User: The target is a DUF3263 domain-containing protein from Rhodococcus. Its site mixes nonpolar helix surfaces with an arginine-rich loop, so how can a nanobody cover the greasy parts while accommodating the charges?

Target: MDLHEKDMLAFARTWQPYGGNDDQILPEFGISEPTFYQRVLALLARPRTVGLGDEERKALITFCMAKLREYGYPQRDRPGMTRQRAIRHS

Starting nanobody: EVQLVESGGGLVQPGGSLTLSCAASGSISREDVLAWYRQAPGKKRELVAGIMSHDITDYADSVKGRFTISRDNAKNSVYLQMNSLRAEDTAVYYCAVTLLDDDDYTHWGQGTLVTVSS

Structure prediction before any mutation:
């Protein structure tokens, strides 16, 4: 796990007990909230995240899945809605 | 380029079972999230189930204990086992994926109709 990945995991761990800190995700990491939570979830899926206790790992998984559900994963699933949060960069 | 093709929909009696399949063409990693959504006439599309891995799954409260999502990475496919079907499960079911490296893009299948009726 590289330093950037460690920082994302640490941010999720810090703010999970308070329901997150979603307004700070873009300033801190330069990515959208759904992308952040999917990346944290991918880190939690790896066997090499053994530095977490099972209870905290389950709580973080539950938290990240609830966030992705709130943001509507997959994204842009709301008919007639214009995306307002992010402009696509390619 | 990812394309998703759903199959397995049909007419079934209440209490019956169906298995929906979704085959993906193109690159899907084990870190991508796949999901089943459904939309009944006159209603909003709603999440049914999501999966990243066998121990990272999510279900709508209305389907917990009746539906099971699963994933076969070797076949590049996702499945929805639907048991104890009810009339309110009647909907078009959509397979969807958000690719981790594809900056908020969602890819949708065309849908498969499930009708639960006597």
């Amino acid at each position: 796990m590289d330093l950037h990945e460690k920082d994302m995991l640490a941010f999720a761990r810090t703010w999970q007990p308070y329901g997150g800190n979603d307004d700070q995700i873009l300033p801190e990491f330069g990515i959208s909230e759904p992308t952040f939570y999917q990346r944290v979830l991918a880190l939690l899926a790896r066997p090499r995240t053994v530095g977490l206790g099972d209870e905290e790992r389950k709580a973080l998984i539950t938290f990240c899945m609830a966030k992705l559900r709130e943001y509507g994963y997959p994204q842009r699933d709301r008919p007639g809605m214009t995306r307002q949060r992010a402009i696509r960069h390619s | 380029e990812v394309q998703l093709v759903e199959s397995g929909g049909g007419l079934v009696q209440p209490g019956g079972s169906l298995t929906l399949s979704c085959a993906a063409s193109g690159s899907i990693s084990r870190e991508d999230v796949l999901a089943w959504y459904r939309q009944a006439p006159g209603k909003k599309r709603e999440l049914v189930a999501g999966i990243m891995s066998h121990d990272i799954t999510d279900y709508a409260d209305s389907v917990k204990g009746r539906f099971t999502i699963s994933r076969d990475n070797a076949k590049n496919s996702v499945y929805l086992q639907m048991n104890s079907l009810r009339a309110e499960d009647t909907a078009v079911y959509y397979c969807a994926v958000t690719l981790l490296d594809d900056d908020d893009y969602t890819h949708w299948g065309q849908g498969t109709l499930v009708t639960v009726s006597s």

Model: We can compare each candidate with the parent, the best design so far. All structures and outcomes here are computed, and real binding may differ. Numbering is sequential along each chain, and residues are the binder's unless assigned to the target.

User: True or false: G50->L + D58->W + D104->W binds less tightly than the parent.

Model: True, it is predicted to bind less tightly. In the parent, D58 in CDR2 lies against target M65 and forms a salt bridge with target R69, D104 in CDR3 hydrogen-bonds to target S32 and T35, and G50 grazes target M65 and Y73. The candidate has no reliable placement. Lost polar contacts or added bulk could be responsible.

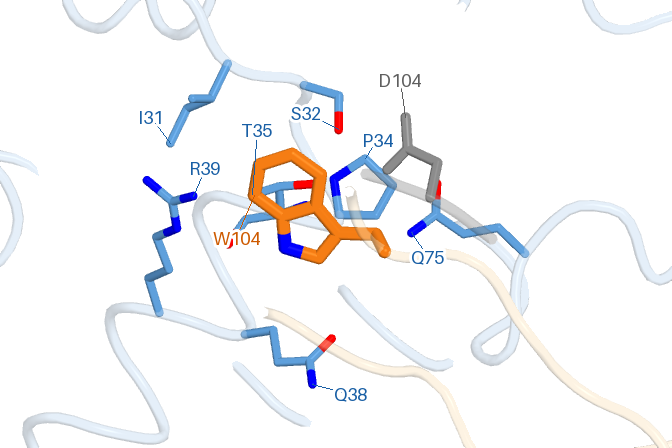
D104->W near target S32 and T35, with the old side chain gray, the new one orange and target residues blue. The close-ups each come from a single predicted structure, whose polar contacts are dashed; the text follows the consensus of the predictions, so the two can differ.

User: Is binding gained or reduced with D58->T + L100->Y + Y105->W?

Model: Reduced, in the prediction. Threonine cannot keep the salt bridge to target R69, while larger side chains replace L100, which rests on target Q38, and Y105, which brushes target R76. No dependable complex emerges, and the three effects cannot be separated here.

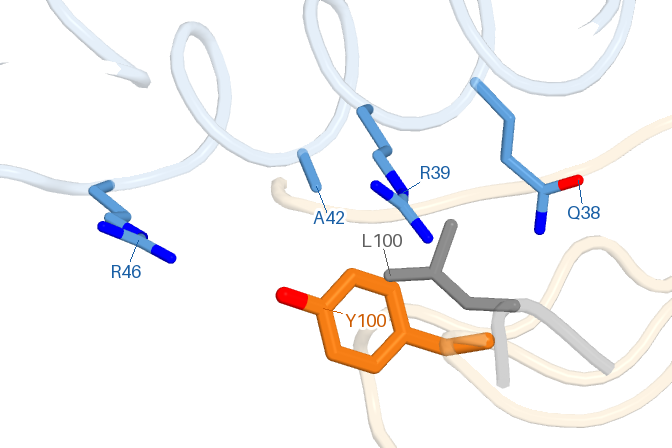
L100->Y beside target Q38, R39 and A42.

User: Before I order D55->Y, does it hurt binding?

Model: Yes, predicted binding suffers. D55 in CDR2 has no steady target partner, so its contacts don't explain why docking becomes uncertain.

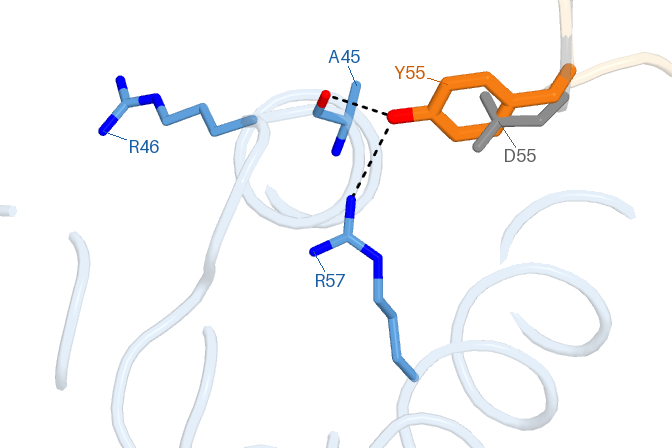
D55->Y with target A45, R46 and R57.

User: Would you expect M52->S to help engage the target?

Model: No, it is expected to hinder engagement. M52 in CDR2 leans on target L41, and with serine the binder finds no clear position. A short, polar side chain probably cannot cover that nonpolar helix surface.

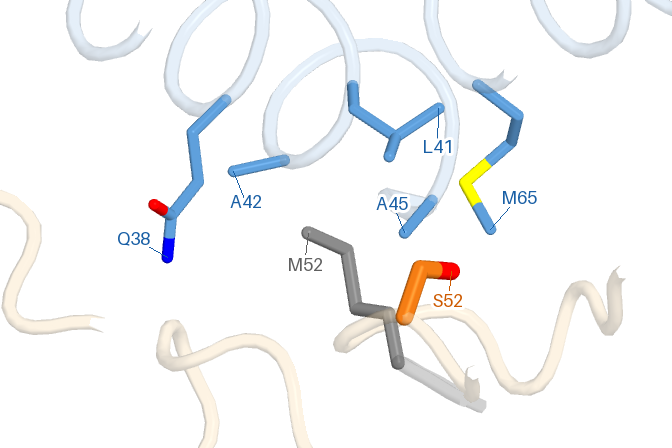
M52->S near target L41, A45 and M65.

User: Is Y105->K a stronger binder than the parent?

Model: No, it is modelled as weaker. Y105 in CDR3 only skims target R76, yet lysine leaves the binding mode unresolved. A positive charge beside arginine may be unwelcome, or the ring's shape may matter.

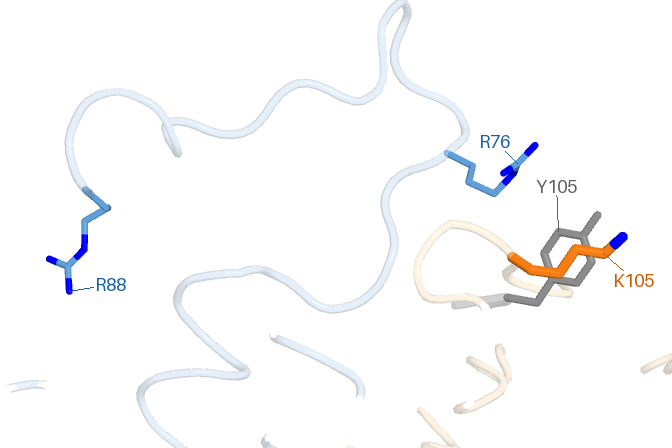
Y105->K with target R76 and R88.

User: Evaluate T57->H + D58->E + Y105->E: better, worse or equivalent?

Model: A worse binder, by prediction, with no trustworthy pose. The parent's T57 lightly touches target M65. Glutamate at 58 keeps the charge that pairs with target R69, and at 105 could complement target R76, so charge matching alone seems insufficient for this combination.

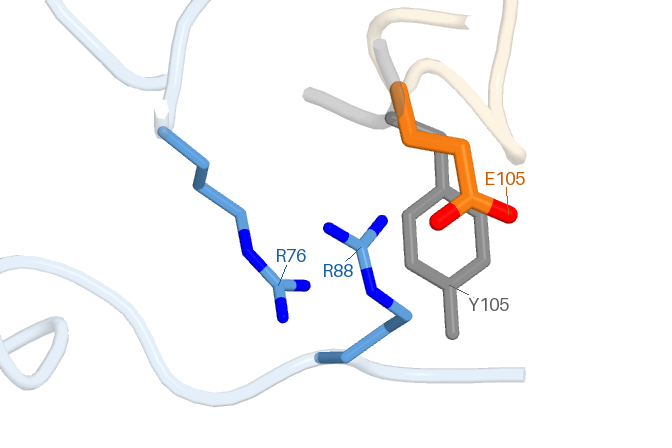
Y105->E with target R76 and R88.

User: True or false: E31->N + L100->F + Y105->F binds less tightly than the parent.

Model: False; predicted binding is roughly equal. In a shifted pose, F100 covers target R39 and A42 as well as Q38. The faint contact of CDR1 position 31 moves from target Q38 to A42, and that of position 105 from target R76 to R83. Broader coverage brings no net benefit, so the parent stays.

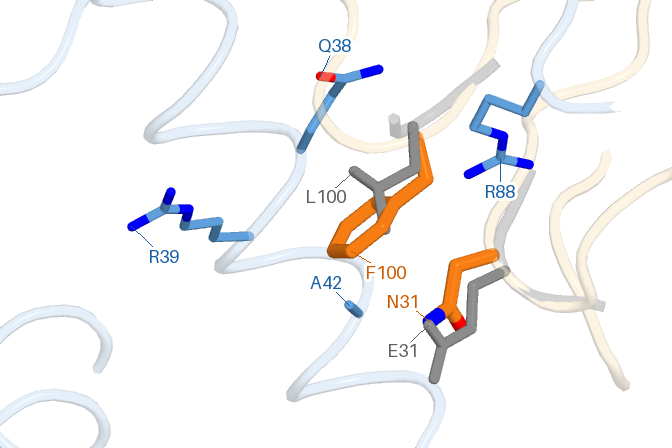
L100->F + E31->N with target Q38, R39 and A42.

User: Is binding gained or reduced with T106->Q?

Model: Neither; it is computed to be about unchanged. T106 in CDR3 grazes target P74 and Q75. With the pose shifted, glutamine hydrogen-bonds to the target's G72 backbone and lies against its Y73 and P74. Ordering a flexible polar side chain may cost what those contacts earn. The starting design remains the parent.

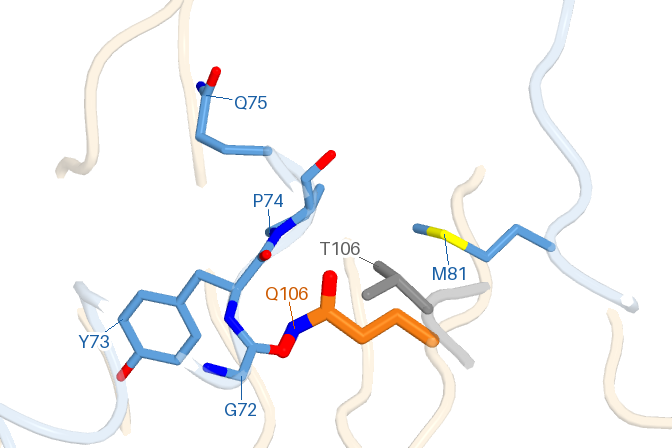
T106->Q beside target G72, Y73 and P74.

User: Before Y105->W goes on the order sheet, does it hurt binding?

Model: Yes, binding is predicted to suffer. Tyrosine's light contact with target R76 gives way to an uncertain complex. Since lysine also fares poorly, this position may depend on size and shape, with aromatic character alone not enough.

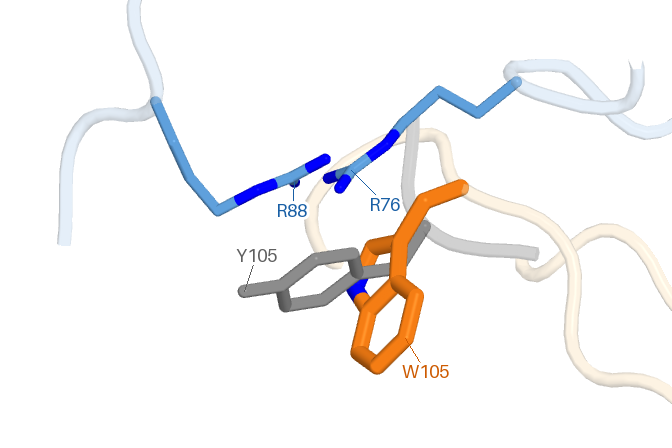
Y105->W with target R76 and R88.

User: Would you expect T98->M to help?

Model: Yes, it is expected to help. T98 in CDR3 hardly reaches target Q38 and P74, whereas methionine nestles against both, plus target L68 and Y73. The binder shifts, bringing A35 and T106 against target Y73 and M52 against target M65. A long, flexible nonpolar chain plausibly fills space that threonine leaves open. This candidate becomes the parent.

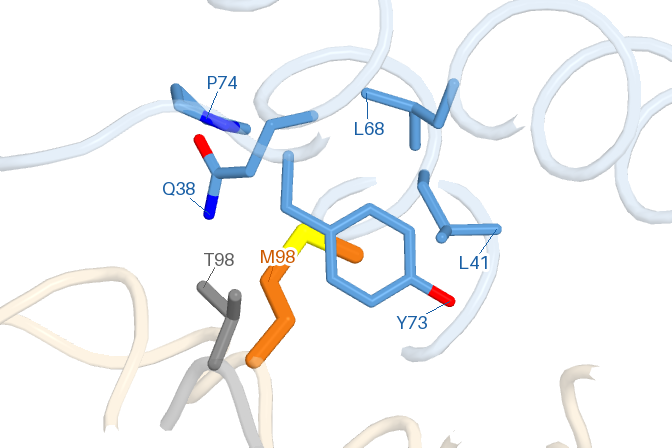
T98->M among target Q38, L68, Y73 and P74.

User: Is D104->G a stronger binder than this parent?

Model: No, it is predicted to be far weaker. D104 now only brushes target R76, which hardly explains so large a drop. No reliable pose remains, perhaps because glycine loosens CDR3 in this background.

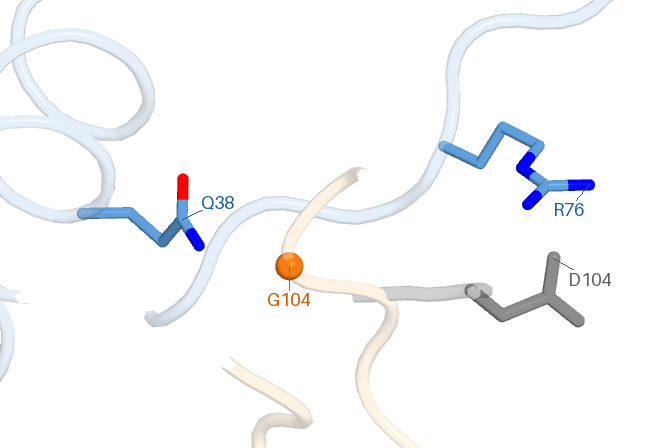
D104->G with target Q38 and R76.

User: Evaluate H54->G: better, worse or equivalent?

Model: Equivalent, as modelled. Neither residue at this CDR2 position holds a steady target contact. Y105 gains contact with target R83, but the mutation is not carried forward.

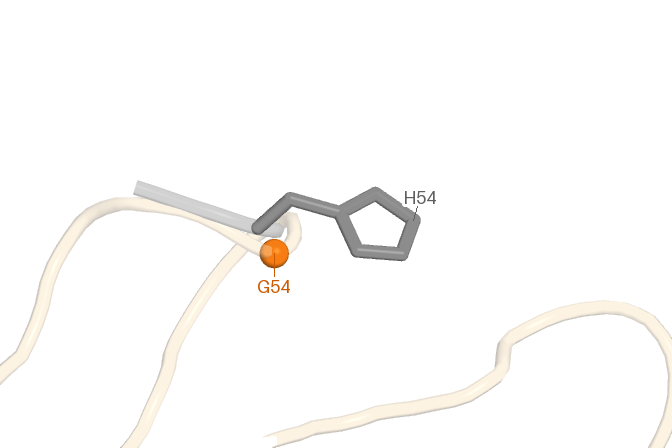
H54->G, with no target residue close enough to draw.

User: True or false: S53->M binds less tightly than the parent.

Model: True, far less tightly in the prediction. S53 in CDR2 has no lasting target contact, and the candidate cannot be placed with confidence. The contacts leave this unexplained.

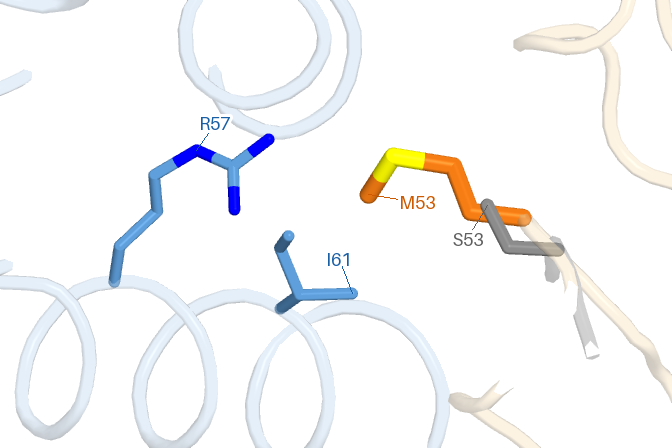
S53->M with target R57 and I61.

User: Is binding gained or reduced with Y59->A + D102->R + T106->V?

Model: Predicted binding is greatly reduced, and the pose is uncertain. In the parent, Y59 hydrogen-bonds through its backbone to target R69, D102 has no steady partner, and T106 sits against target Y73 while hydrogen-bonding to the target's P74 backbone. Valine lacks threonine's hydroxyl, arginine adds positive charge against an arginine-rich site, and alanine removes a ring that may support CDR2. Any could contribute.

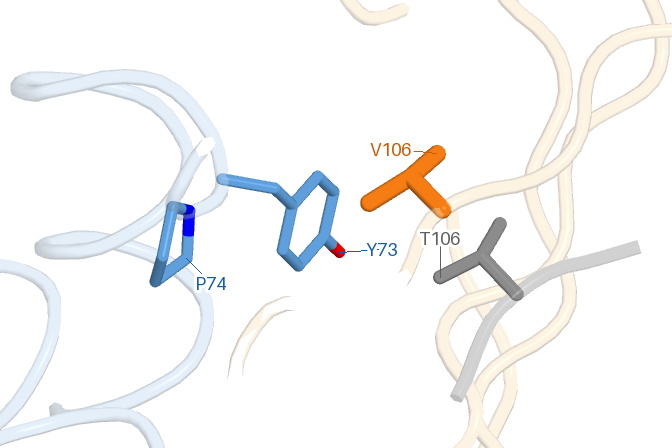
T106->V beside target Y73 and P74.

User: Before I order L100->I, does it hurt binding?

Model: Yes, modelled binding suffers badly. L100 in CDR3 now rests on target L41 and A42, and isoleucine yields no convincing complex. It is similarly greasy but branches nearer the backbone, which may spoil the loop's fit against this helix.

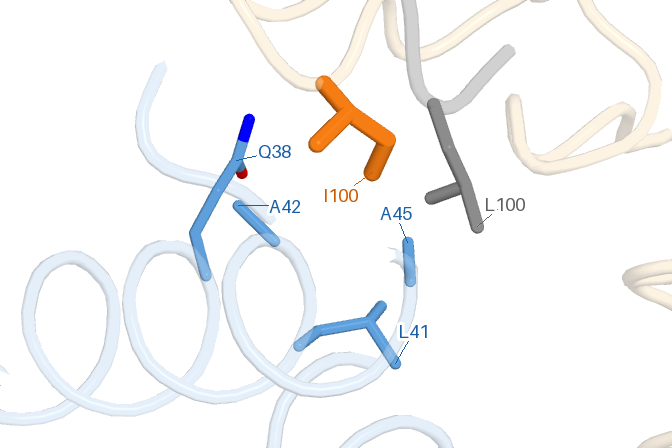
L100->I near target Q38, L41 and A42.

User: Would you expect S53->M + H54->G + L99->D to help?

Model: Yes, it is expected to help greatly. L99 in CDR3 grazes target Q38 in the parent, while none of the three new residues touches the target steadily. The pose shifts and T106 gains a hydrogen bond to target Q75, as A35 and Y37 leave target Y73 and M52 leaves target A45.

The effect may therefore come through loop shape. Alone, S53->M is very harmful and H54->G neutral, but L99->D is not isolated and the three may interact. All are carried into the new parent.

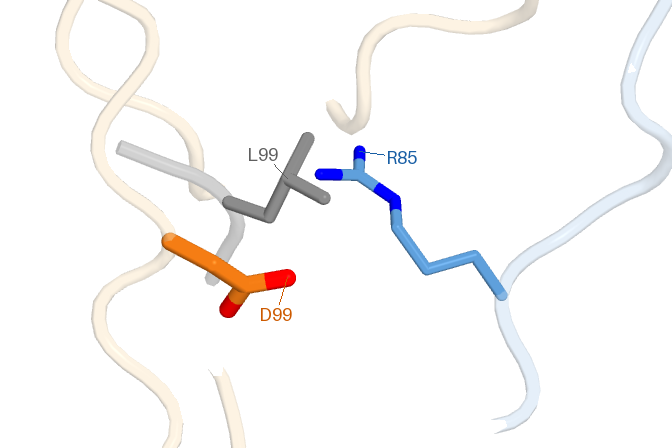
L99->D with target R85.

User: On this parent, is D104->G a stronger binder?

Model: Yes, it is predicted to be stronger, and it is kept. D104 skims target R76 and R83, and glycine skims only the former. The gains lie elsewhere in a shifted pose: the D103 backbone hydrogen-bonds to target R76, T106 pairs backbone to backbone with that same arginine, and framework E1 forms a salt bridge with target R78. Glycine's flexibility may let this version of CDR3 settle along the target loop, although the same mutation is very damaging in the earlier parent.

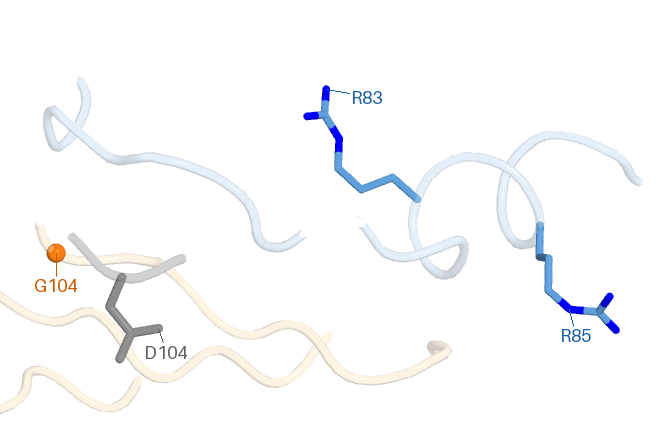
D104->G with target R83 and R85.

User: Which design comes out best overall?

Model: The one carrying S53->M + H54->G + T98->M + L99->D + D104->G. It is predicted to bind far better than the start, with a confidently modelled interface.

Its sequence: EVQLVESGGGLVQPGGSLTLSCAASGSISREDVLAWYRQAPGKKRELVAGIMMGDITDYADSVKGRFTISRDNAKNSVYLQMNSLRAEDTAVYYCAVMDLDDDGYTHWGQGTLVTVSS

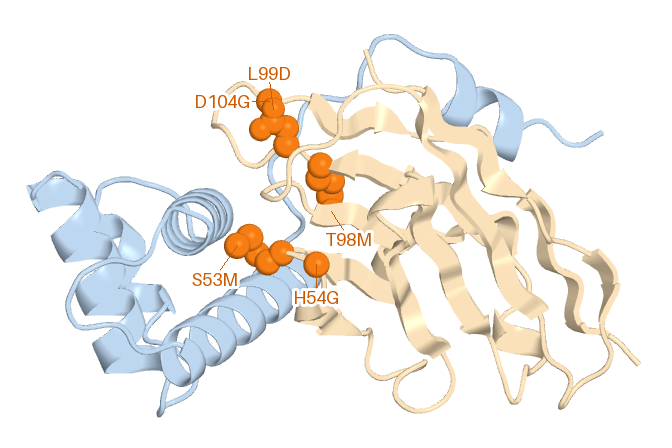
The final complex, with the target pale blue, the binder pale orange and side chains that differ from the start as orange spheres.

User: So what does this target want from a binder?

Model: The predictions favor well-fitted nonpolar side chains over the helices and target Y73. M52 covers target L41, I61 and M65, supported by I56 on target K58 and I61 and by M53, which now reaches target A45. L100 spans target Q38, L41, A42 and Y73, while V33, L47 and M98 also gather around that tyrosine.

Around this core, they favor acidic partners for arginines: D58 with target R69, D102 with target R39, and E1 with target R78. Along the target loop, they favor hydrogen bonds and flanking rings. T106 bonds to target Q75 and to the backbone of target R76 and R78, while Y105, H107 and W108 lie along the target's R76 to R78 stretch.

They disfavor serine at 52, tyrosine at 55, isoleucine at 100, and lysine or tryptophan at 105. Replacing D58 also looks risky, though that evidence comes only from combinations. Avoid assuming that extra contacts mean tighter predicted binding, or that a mutation behaves alike in every parent: M53 and G104 appear in favored designs only alongside other loop changes.